Computed effects of substitutions in an antibody Fv against a bacterial globin-sensor domain

The target is a globin-sensor domain-containing protein from Bacteria. The binder is an antibody Fv, with residues numbered sequentially along each chain.

Target sequence: MSKRELKEYLQPLNKKQLQEQILDLYTRFKEVKEFYDFAFNPQENKLLEDCKFKISKEYFPLSGRRAKMRRSVAQNFIRHFKKLGVEPGLIADVMLYHIEIALTYTSEKYIHKEAFYKSMLKSFTEAITYLDQNGIRKDFTSRLTGIVTDVETQNWVGWRSFENQLKNTLQ

Starting Fv (VH and VL): VH: QVQLQQSGPGLVKPSGTLSLTCAVSGASISRTSRWSWVRQSPGRGLEWIGGIIIGVRTDYSPSLKSRVTMSVDQPKNQFSLHLTSVTAADTAVYYCARVYNGKTYWGQGTLVTVSS VL: DIQLTQSPSSLSVSVGDRVTITCRASQALDDDLAWYQQKPGKAPKLLLYAVDRLASGVPSRFSGSGSGTDFTLTISSLQPEDFATYYCQHNDGLIFFGGGTKVEIK

Predicted structure:
């Protein structure tokens, strides 16, 4: 079944029949339910607060457990928010927040793993790309500059690459 | 140069509320640092009270959690400590503090006495 | 909750002595152990973090070692300015201090 075939199937349906189809999908599929629930009652502030708290627990766990620092936790939220249609500025906020909470962690602790720093650079590059794609980079100039200053001050492995990413993308 | 300057009353009545403020200069209190309160009583060692990551989370010592709150005034670049229902056991020198990149930043310390 | 037990609680030593202070944790730690020095009437000063990394401006006579539950601060040759109280600290979301070790002149 292609998109074209689906459109042809839907064409002769009346308004009531289309409504019943959408309601049936809503009942059967969790992703459809989540999409419409968000569209009807966005609660974006609560979603961001919950997201940021769960990302922070990767670095500052509550129970004396070791920090896992899993990049995938933030990436899964970002992917989910994109599917929901969350405003791009809020998604960018989460992208940069993840790097900022990692900087808070390294302000107090030392990380030996080079892979950590490479993964943070990748996250920074992805954030800049996202900001440029959505035409909103100017709204985040102060935060981007602050992140570059912090990685330099803390002497992160590869900190010059962060500076280069900020400069090169402007061209 | 980062400096932490404390203010607040040094005398509190039993069952009252201890309130202290830490003003930060030379750095912004941003979410890339954790800002803490620590106390030290006579005959006891250092005791961490709690720490705040701005706009993210606040964590409190389990022994004080039911009586302590912390807050931030970002426009004033300040953070504050409130400890309720104080007793003589809460008499201590209170410090605001930050650890950043292998350095420790402390307020000047405030002796708070709980006395009738 | 994590408990940090320091020993000894006090030491009486002479200038030039090698000083060893231990910190034992109630459960295994990673490299989340720091050492602080405090002189009377002053705020504590960070000496070491991440078990064995010297803080800015700290002399090389101070060293740290350990893993798991057992950690050690060593002063290779005690100087007059090293008479102070020393605390271990664990930082893992919550912060815990050891009870302190007072180093006094003999």
């Amino acid at each position: 079944m292609s998109k074209r075939e689906l459109k042809e199937y839907l064409q002769p349906l009346n308004k009531k029949q289309l409504q019943e189809q959408i309601l049936d999908l809503y009942t059967r599929f969790k992703e459809v339910k989540e999409f419409y629930d968000f569209a009807f009652n966005p609660q974006e502030n609560k979603l961001l607060e919950d997201c940021k708290f769960k990302i922070s627990k990767e670095y500052f766990p509550l129970s004396g457990r070791r920090a896992k620092m899993r990049r995938s936790v933030a990436q899964n939220f970002i992917r989910h928010f994109k599917k929901l249609g969350v405003e791009p500025g809020l998604i960018a906020d989460v992208m940069l927040y993840h790097i900022e909470i990692a900087l808070t962690y390294t302000s107090e602790k030392y990380i030996h793993k080079e892979a950590f720093y490479k993964s943070m650079l990748k996250s920074f590059t992805e954030a800049i790309t996202y900001l440029d794609q959505n035409g909103i980079r100017k709204d985040f100039t102060s935060r981007l500059t602050g992140i570059v200053t912090d990685v330099e001050t803390q002497n992160w492995v590869g900190w010059r690459s962060f500076e280069n990413q900020l400069k090169n993308t402007l061209q | 140069q980062v400096q932490l300057q404390q203010s607040g009353p040094g005398l509190v009545k039993p069952s009252g509320t201890l309130s202290l403020t830490c003003a930060v200069s030379g750095a912004s209190i941003s979410r890339t640092s954790r800002w803490s309160w620590v106390r030290q009583s006579p005959g006891r060692g250092l005791e961490w009270i709690g720490g705040i990551i701005i706009g993210v989370r606040t964590d409190y010592s389990p022994s004080l959690k039911s009586r302590v709150t912390m807050s931030v005034d970002q426009p004033k670049n300040q953070f504050s400590l409130h400890l309720t229902s104080v007793t003589a056991a809460d008499t201590a020198v209170y410090y605001c503090a930050r650890v950043y990149n292998g350095k420790t930043y402390w307020g000047q310390g405030t002796l708070v006495t709980v006395s009738s | 909750d994590i408990q940090l037990t320091q020993s000894p609680s006090s030491l009486s030593v002479s200038v030039g002595d090698r000083v060893t202070i231990t910190c034992r944790a109630s459960q295994a730690l990673d490299d989340d152990l720091a050492w602080y020095q405090q002189k009377p009437g002053k705020a504590p000063k960070l000496l070491l973090y991440a078990v064995d990394r010297l803080a800015s401006g700290v002399p090389s006579r101070f060293s740290g070692s350990g893993s798991g539950t057992d950690f050690t601060l060593t002063i290779s040759s005690l100087q007059p300015e090293d008479f102070a109280t020393y605390y271990c600290q664990h930082n893992d979301g919550l912060i815990f201090f050891g009870g302190g070790t007072k180093v006094e002149i003999k």

All structures and binding effects reported here are predictions, the latter from scoring interfaces built by a model; nothing was measured.

It seems that the VH R57F + VL R53L variant binds the target far less strongly than the parent, here the starting Fv, by prediction. In the parent, VH R57 (CDR-H2) hydrogen-bonds to target S56 and to the backbone of F60, and also lies against F60. VL R53 (CDR-L2) rests on Y110. The variant yields no reliable modelled placement. Phenylalanine cannot replace arginine's hydrogen bonds, which may contribute, but the two substitutions are not separated. The parent is retained.

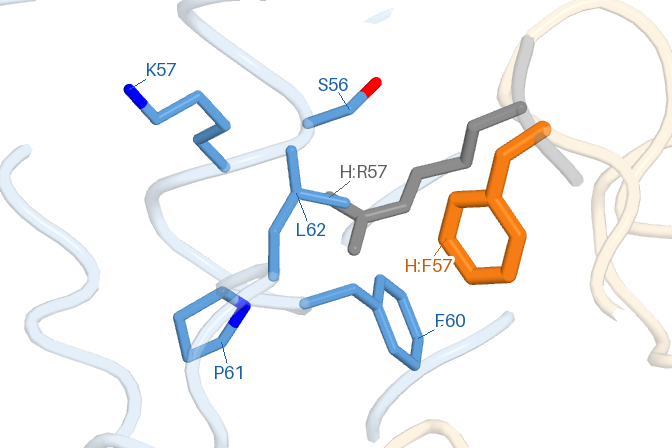
Close-up of VH R57F, with the old side chain gray, the new one orange and target residues S56, K57, F60, P61 and L62 blue. Here and below, any dashes link polar atoms that lie close in one sampled model; a bond that most other predictions lack is treated as absent in the text.

The VH R34M + Y100R + N101D + VL G93E variant binds the target about equally, probably, as far as the model can predict. The parent's VH R34 (CDR-H1) forms a salt bridge with target E108, while Y100 and N101 (both CDR-H3) contact S107, D150, T153 and Q154. In the variant the binding pose is different: M34 lies on L62, R100 takes up a salt bridge with E108, D101 only grazes the loop from P61 to G64, and VL E93 (CDR-L3) rests on F53. Keeping a positive charge opposite E108 may help to offset the lost contacts. The parent is unchanged.

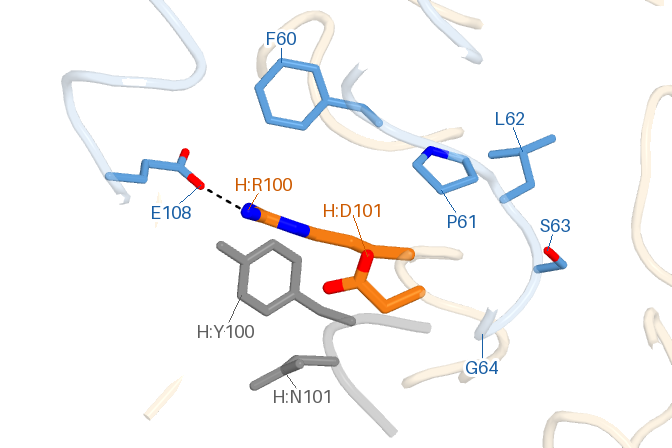
Close-up of VH Y100R and N101D, the old binder laid onto the new pose, with target residues F60, P61, L62, S63, G64 and E108.

If VH T32S is introduced into the binder, binding to the target is predicted to improve. T32 (CDR-H1) packs against target E100, L103 and D150 and hydrogen-bonds to D150; S32 makes only slight contact with L103, T104, S107 and D150. R31 also loses its packing on E100. Elsewhere, the backbone of VL A28 gains a hydrogen bond to R66, and VL D92 comes to rest on G64. The direct contacts weaken, so they do not explain the gain. T32S is carried forward into the new parent.

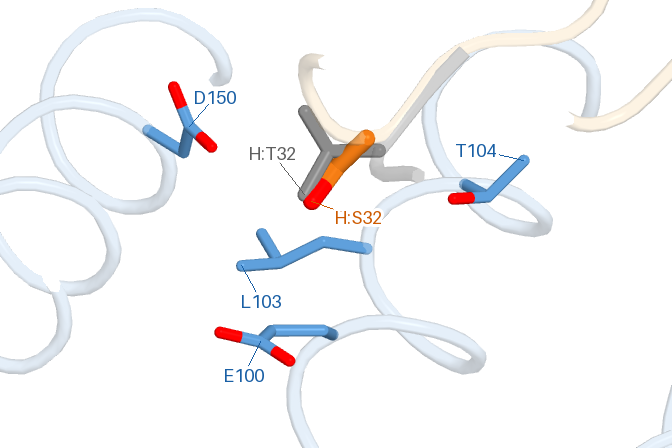
Close-up of VH T32S, with target residues E100, L103, T104 and D150.

It seems that the VH V99S + Y100Q + VL D32W + G93F variant binds the target far less strongly than the parent, according to the model. VH Y100 packs on target S107 and T153, whereas Q100 only skims S107 and D150. S99 keeps a slight contact with E108. VL D32 (CDR-L1) loses its salt bridge with K109, although W32 still covers that lysine, and F93 gains packing on F60. VH N101 gains a hydrogen bond to D150 but loses its backbone pairing with S107. The missing charge pair at K109 is one plausible cause among several. None of the four is kept.

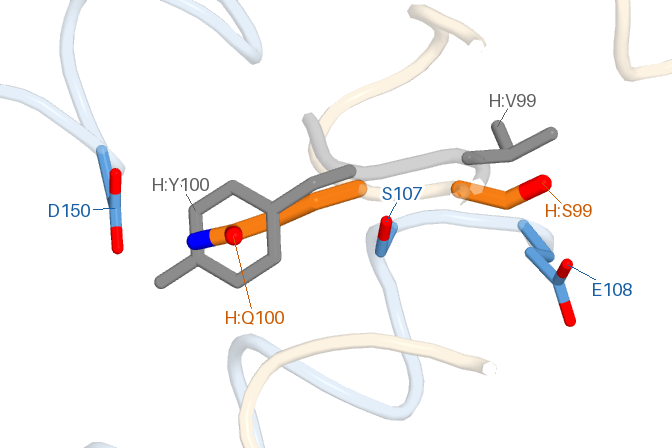
Close-up of VH Y100Q and V99S, the old binder laid onto the new pose, with target residues S107, E108 and D150.

The VL L29F variant binds the target about equally, probably, in this computed comparison. L29 (CDR-L1) only brushes target R66, and F29 has no steady contact. The neighbouring A28 loses its backbone hydrogen bond to R66, while VH Y100 gains a hydrogen bond to D150 and packing on Q154. These changes may roughly cancel. L29 stays.

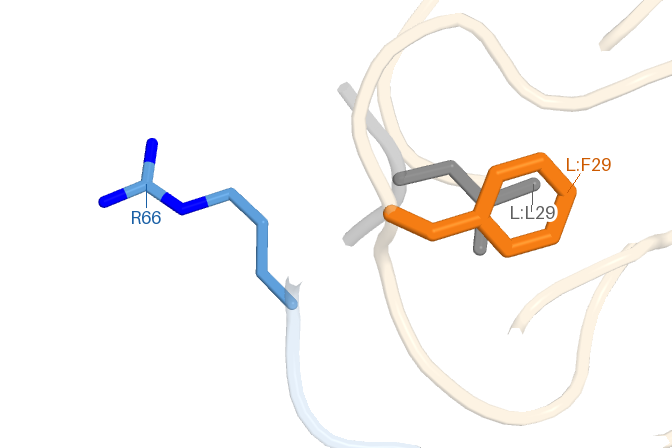
Close-up of VL L29F, with target residue R66.

If VL N91H is introduced into the binder, binding to the target is predicted to weaken greatly. N91 (CDR-L3) hydrogen-bonds to target E108, and its backbone hydrogen-bonds to K109. H91 retains only a faint contact with E108. VL R53 also loses Y110, and D92 loses G64. New VH contacts, including a hydrogen bond from S32 to D150, do not compensate. Histidine's bulkier ring may fit poorly here. N91 is retained.

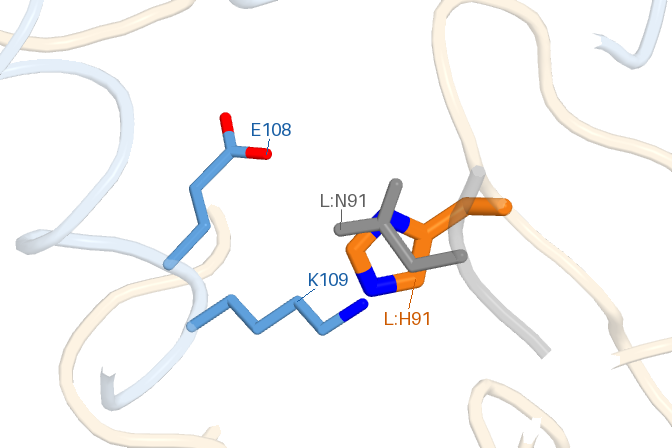
Close-up of VL N91H, with target residues E108 and K109.

It seems that the VH R57I + Y100H + VL A28L + D30N variant binds the target far less strongly than the parent, again a prediction. The parent's R57 holds target S56 and F60 as before, Y100 packs on S107 and T153, the A28 backbone hydrogen-bonds to R66, and D30 (CDR-L1) lies against R66. No dependable pose is modelled for the variant. Isoleucine offers no hydrogen bonds in place of arginine's, but four changes are combined and the cause cannot be assigned. The parent stands.

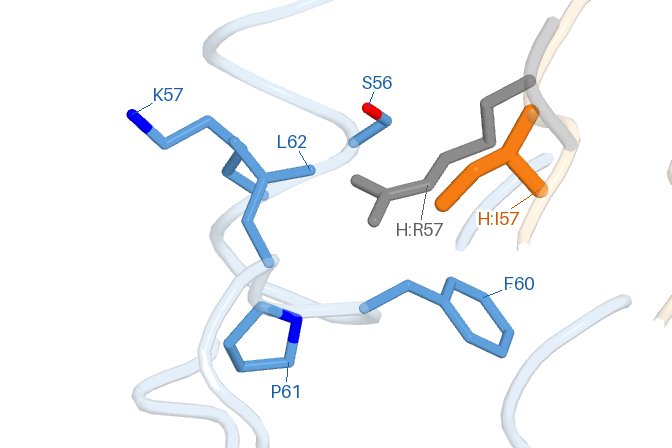
Close-up of VH R57I, the variant laid onto the earlier design's pose, with target residues S56, K57, F60, P61 and L62.

The VH V99N + VL D30W variant binds the target about equally, probably, on the model's estimate. N99 (CDR-H3) packs on target E108, which V99 only grazes, and W30 still covers R66. VH R31 regains E100 and S32 gains a hydrogen bond to D150, but Y100 loses S107 and the backbone pairing of N101 with S107 disappears. Tryptophan's large surface may make up for the lost negative charge beside R66. Neither substitution is adopted.

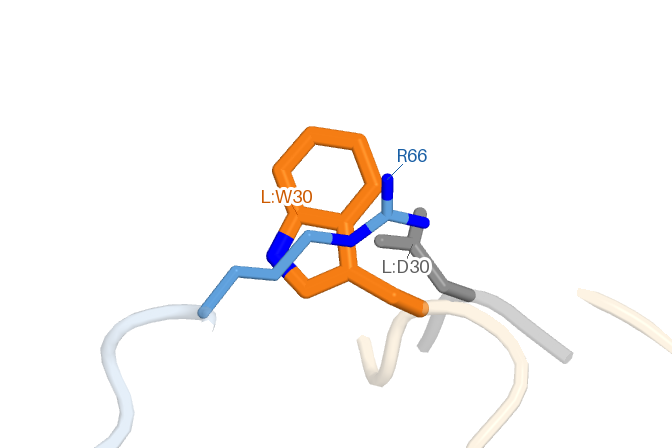
Close-up of VL D30W, with target residue R66.

If VH R34D + Y100P + VL D30Y + N91T is introduced into the binder, binding to the target is predicted to weaken greatly. The parent residues supply the R34 salt bridge with target E108, Y100 packing on S107 and T153, D30 contact with R66, and the N91 hydrogen bonds to E108 and K109. The variant gives no trustworthy pose. D34 would place a negative charge where arginine meets E108, a likely source of repulsion, though the other three changes may matter as much. All four are dropped.

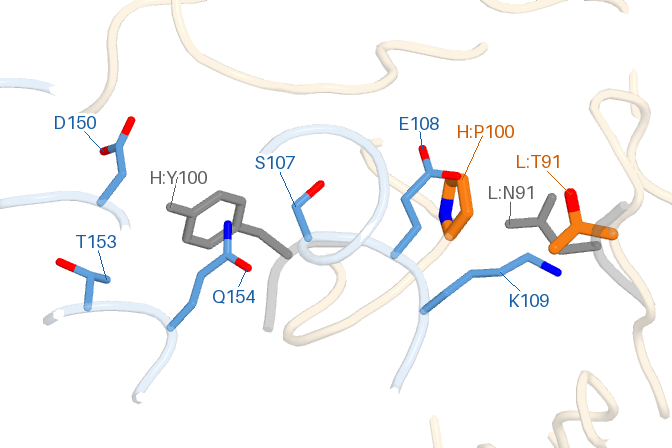
Close-up of VL N91T and VH Y100P, the variant laid onto the earlier design's pose, with target residues S107, E108, K109, D150, T153 and Q154.

It seems that the VL D31E variant binds the target more strongly than the parent, in the model's prediction. Neither D31 nor E31 (CDR-L1) has a steady contact with the target. VH Y100 gains a hydrogen bond to D150, while the VL A28 backbone loses its bond to R66. The charge is the same and the side chain slightly longer, and the contacts do not account clearly for the gain. D31E joins the parent.

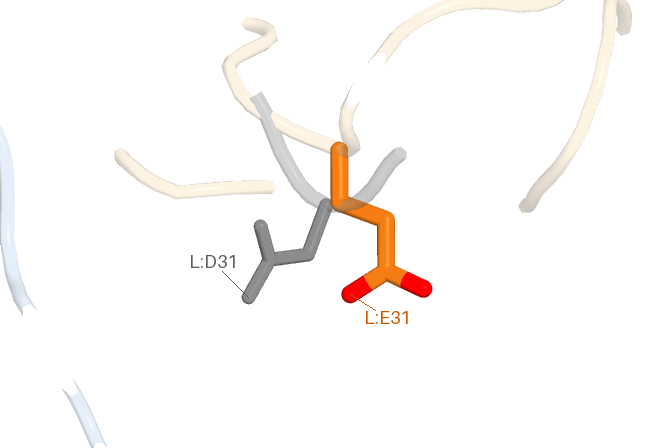
Close-up of VL D31E, with no target residue close enough to be drawn.

The VL G93R variant binds the target much worse, probably, by computed comparison. G93 (CDR-L3) only skims target F60, and with R93 the model finds no convincing pose. A long, charged side chain where there was none may be hard to accommodate in this parent. G93 is kept.

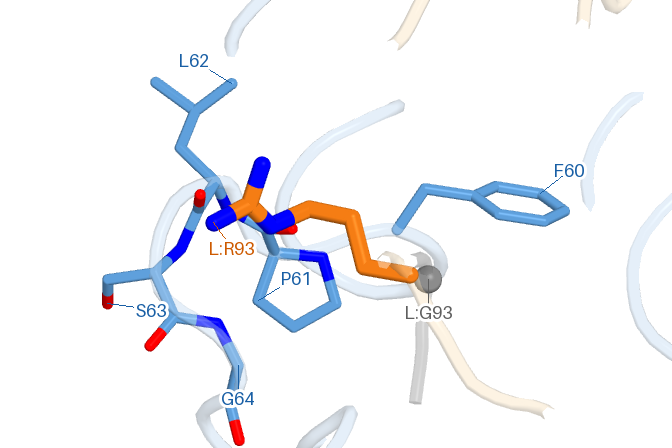
Close-up of VL G93R, the variant laid onto the earlier design's pose, with target residues F60, P61, L62, S63 and G64.

If VL N91T is introduced into the binder, binding to the target is predicted to weaken greatly. N91 hydrogen-bonds to target E108, makes a backbone hydrogen bond to K109 and packs on K109. T91 only touches L62 lightly. The pose shifts, and VH R34 loses its packing on F60 and E108. Threonine is shorter and lacks asparagine's amide, which may explain the lost anchoring. N91 remains.

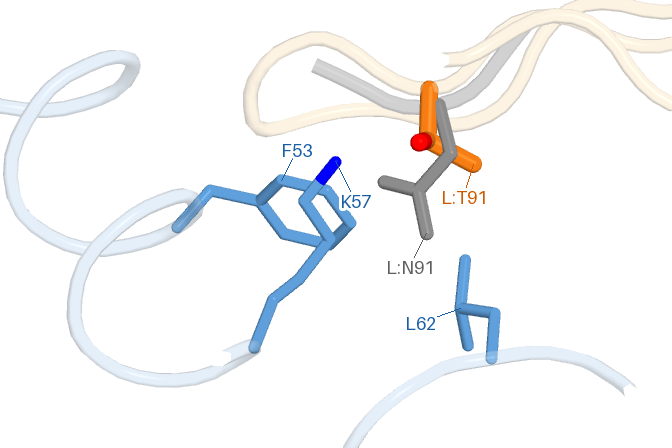
Close-up of VL N91T, the old binder laid onto the new pose, with target residues F53, K57 and L62.

It seems that the VH W35Y + G102R + VL D32N + G93R variant binds the target more strongly than the parent, as modelled. G102 (CDR-H3) only grazes target S107. The R102 side chain hydrogen-bonds to the backbones of T106, K109 and Q154, and its backbone pairs with that of S107. N32 still covers K109 but gives up the salt bridge, R93 packs on G64, and residue 35 has no steady contact either way. The pose shifts, and VH R31 loses its salt bridge with E100. The new bonds of R102 are a plausible source of the gain, though not an isolated one. All four substitutions enter the parent.

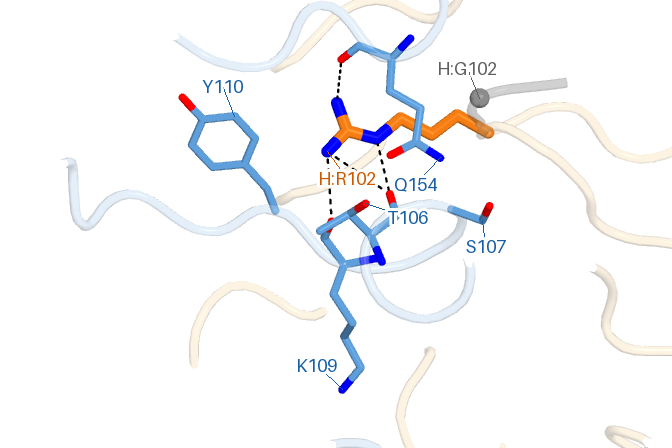
Close-up of VH G102R, the old binder laid onto the new pose, with target residues T106, S107, K109, Y110 and Q154.

The VH R102G + VL E31D + N32D + R93G variant binds the target worse, probably, according to the prediction. G102 keeps the backbone pairing with target S107 but loses the side-chain hydrogen bonds. D31 loses E31's hydrogen bond to H112, and G93 only brushes F60. D32 regains a salt bridge with K109, evidently not enough to compensate. The lost polar contacts of R102 and E31 may be responsible, without either being singled out. The parent is unchanged.

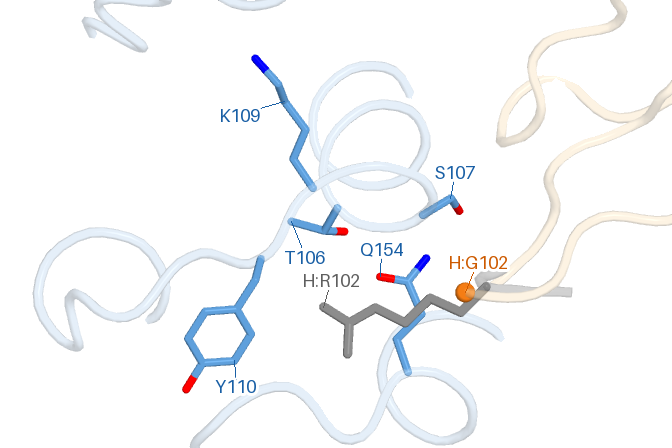
Close-up of VH R102G, with target residues T106, S107, K109, Y110 and Q154.

If VH I53L + VL D92N is introduced into the binder, binding to the target is predicted to improve. I53 (CDR-H2) packs on target F60 and T104; L53 packs on F60 and I101. D92 (CDR-L3) has a salt bridge with K109, whereas N92 lies on P61 and its side chain hydrogen-bonds to the backbones of S63 and R65. The pose shifts, and VH R31 gains packing on E100 and R143. Asparagine's uncharged amide may suit this polar loop backbone, but the share of each substitution is unknown. Both are carried forward.

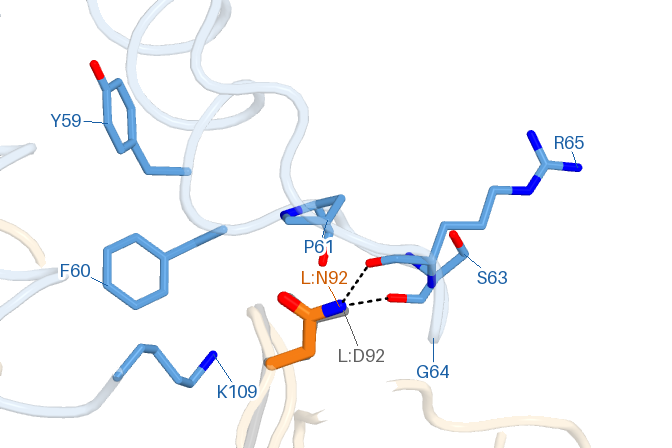
Close-up of VL D92N, the old binder laid onto the new pose, with target residues Y59, F60, P61, S63, G64, R65 and K109.

It seems that the VL N32G + Y49D variant binds the target far less strongly than the parent, by the model's reckoning. N32 hydrogen-bonds to target K109, and G32 has no steady contact. Y49, a framework residue, packs on E108 and K109, while D49 only grazes E108. VH R102 also loses its bond to the Q154 backbone. Aspartate brings a negative charge close to E108, which may be unfavourable, though the loss of N32 could contribute. Both parent residues are retained.

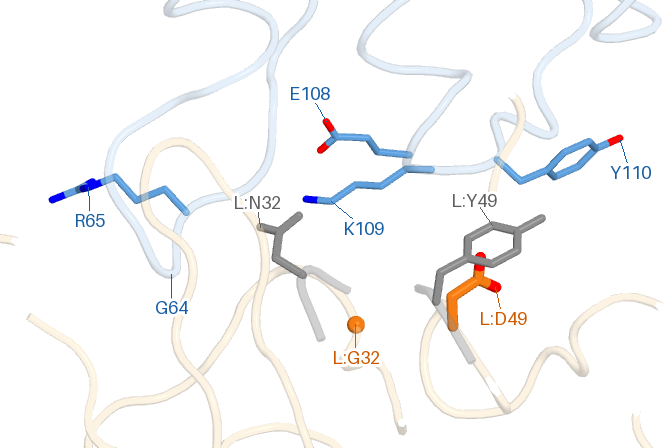
Close-up of VL Y49D and N32G, with target residues G64, R65, E108, K109 and Y110.

The best design overall is therefore the parent carrying VH T32S, W35Y, G102R and I53L with VL D31E, D32N, D92N and G93R. It is predicted to bind far more strongly than the starting Fv.

Final Fv (VH and VL): VH: QVQLQQSGPGLVKPSGTLSLTCAVSGASISRSSRYSWVRQSPGRGLEWIGGILIGVRTDYSPSLKSRVTMSVDQPKNQFSLHLTSVTAADTAVYYCARVYNRKTYWGQGTLVTVSS VL: DIQLTQSPSSLSVSVGDRVTITCRASQALDENLAWYQQKPGKAPKLLLYAVDRLASGVPSRFSGSGSGTDFTLTISSLQPEDFATYYCQHNNRLIFFGGGTKVEIK

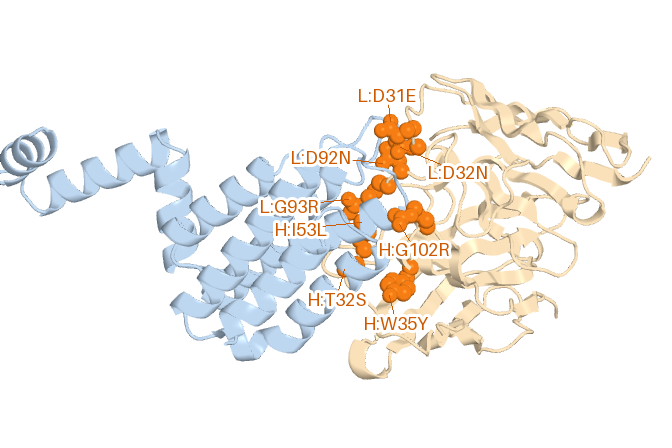
The whole final complex, target pale blue and binder pale orange, with the side chains that differ from the start as orange spheres.

Taken together, the predictions favor a binder that matches the target's charges and reaches its exposed backbone. On VH, position 34 favors arginine opposite E108; aspartate appears only in a much weaker combination, and methionine only in a shifted pose where R100 meets E108 instead. Position 100 favors tyrosine, which contacts D150 and T153, and position 102 favors arginine for its bonds to the T106 and Q154 backbones. R57 is best kept, since phenylalanine and isoleucine both occur in failing combinations. Small serine is favored at position 32, for reasons the contacts leave open.

On VL, N91 is the clearest requirement: histidine and threonine each weaken predicted binding on their own. Acidic residues at 30 and 31 suit R66, with both forming salt bridges to it in the final model, although tryptophan at 30 is tolerated alongside V99N. Asparagine at 32 and 92 serves K109 and the S63–R65 backbone, and Y49 should continue to cover E108 and K109. Arginine at 93 depends on its surroundings: it fails alone in an earlier parent, yet in the final model it contacts F53, F60 and L62 and hydrogen-bonds to S56.

What to avoid, on these predictions, is acidic side chains facing E108, greasy replacements for R57, and any loss of the amide at N91. Where substitutions were combined, these preferences remain provisional.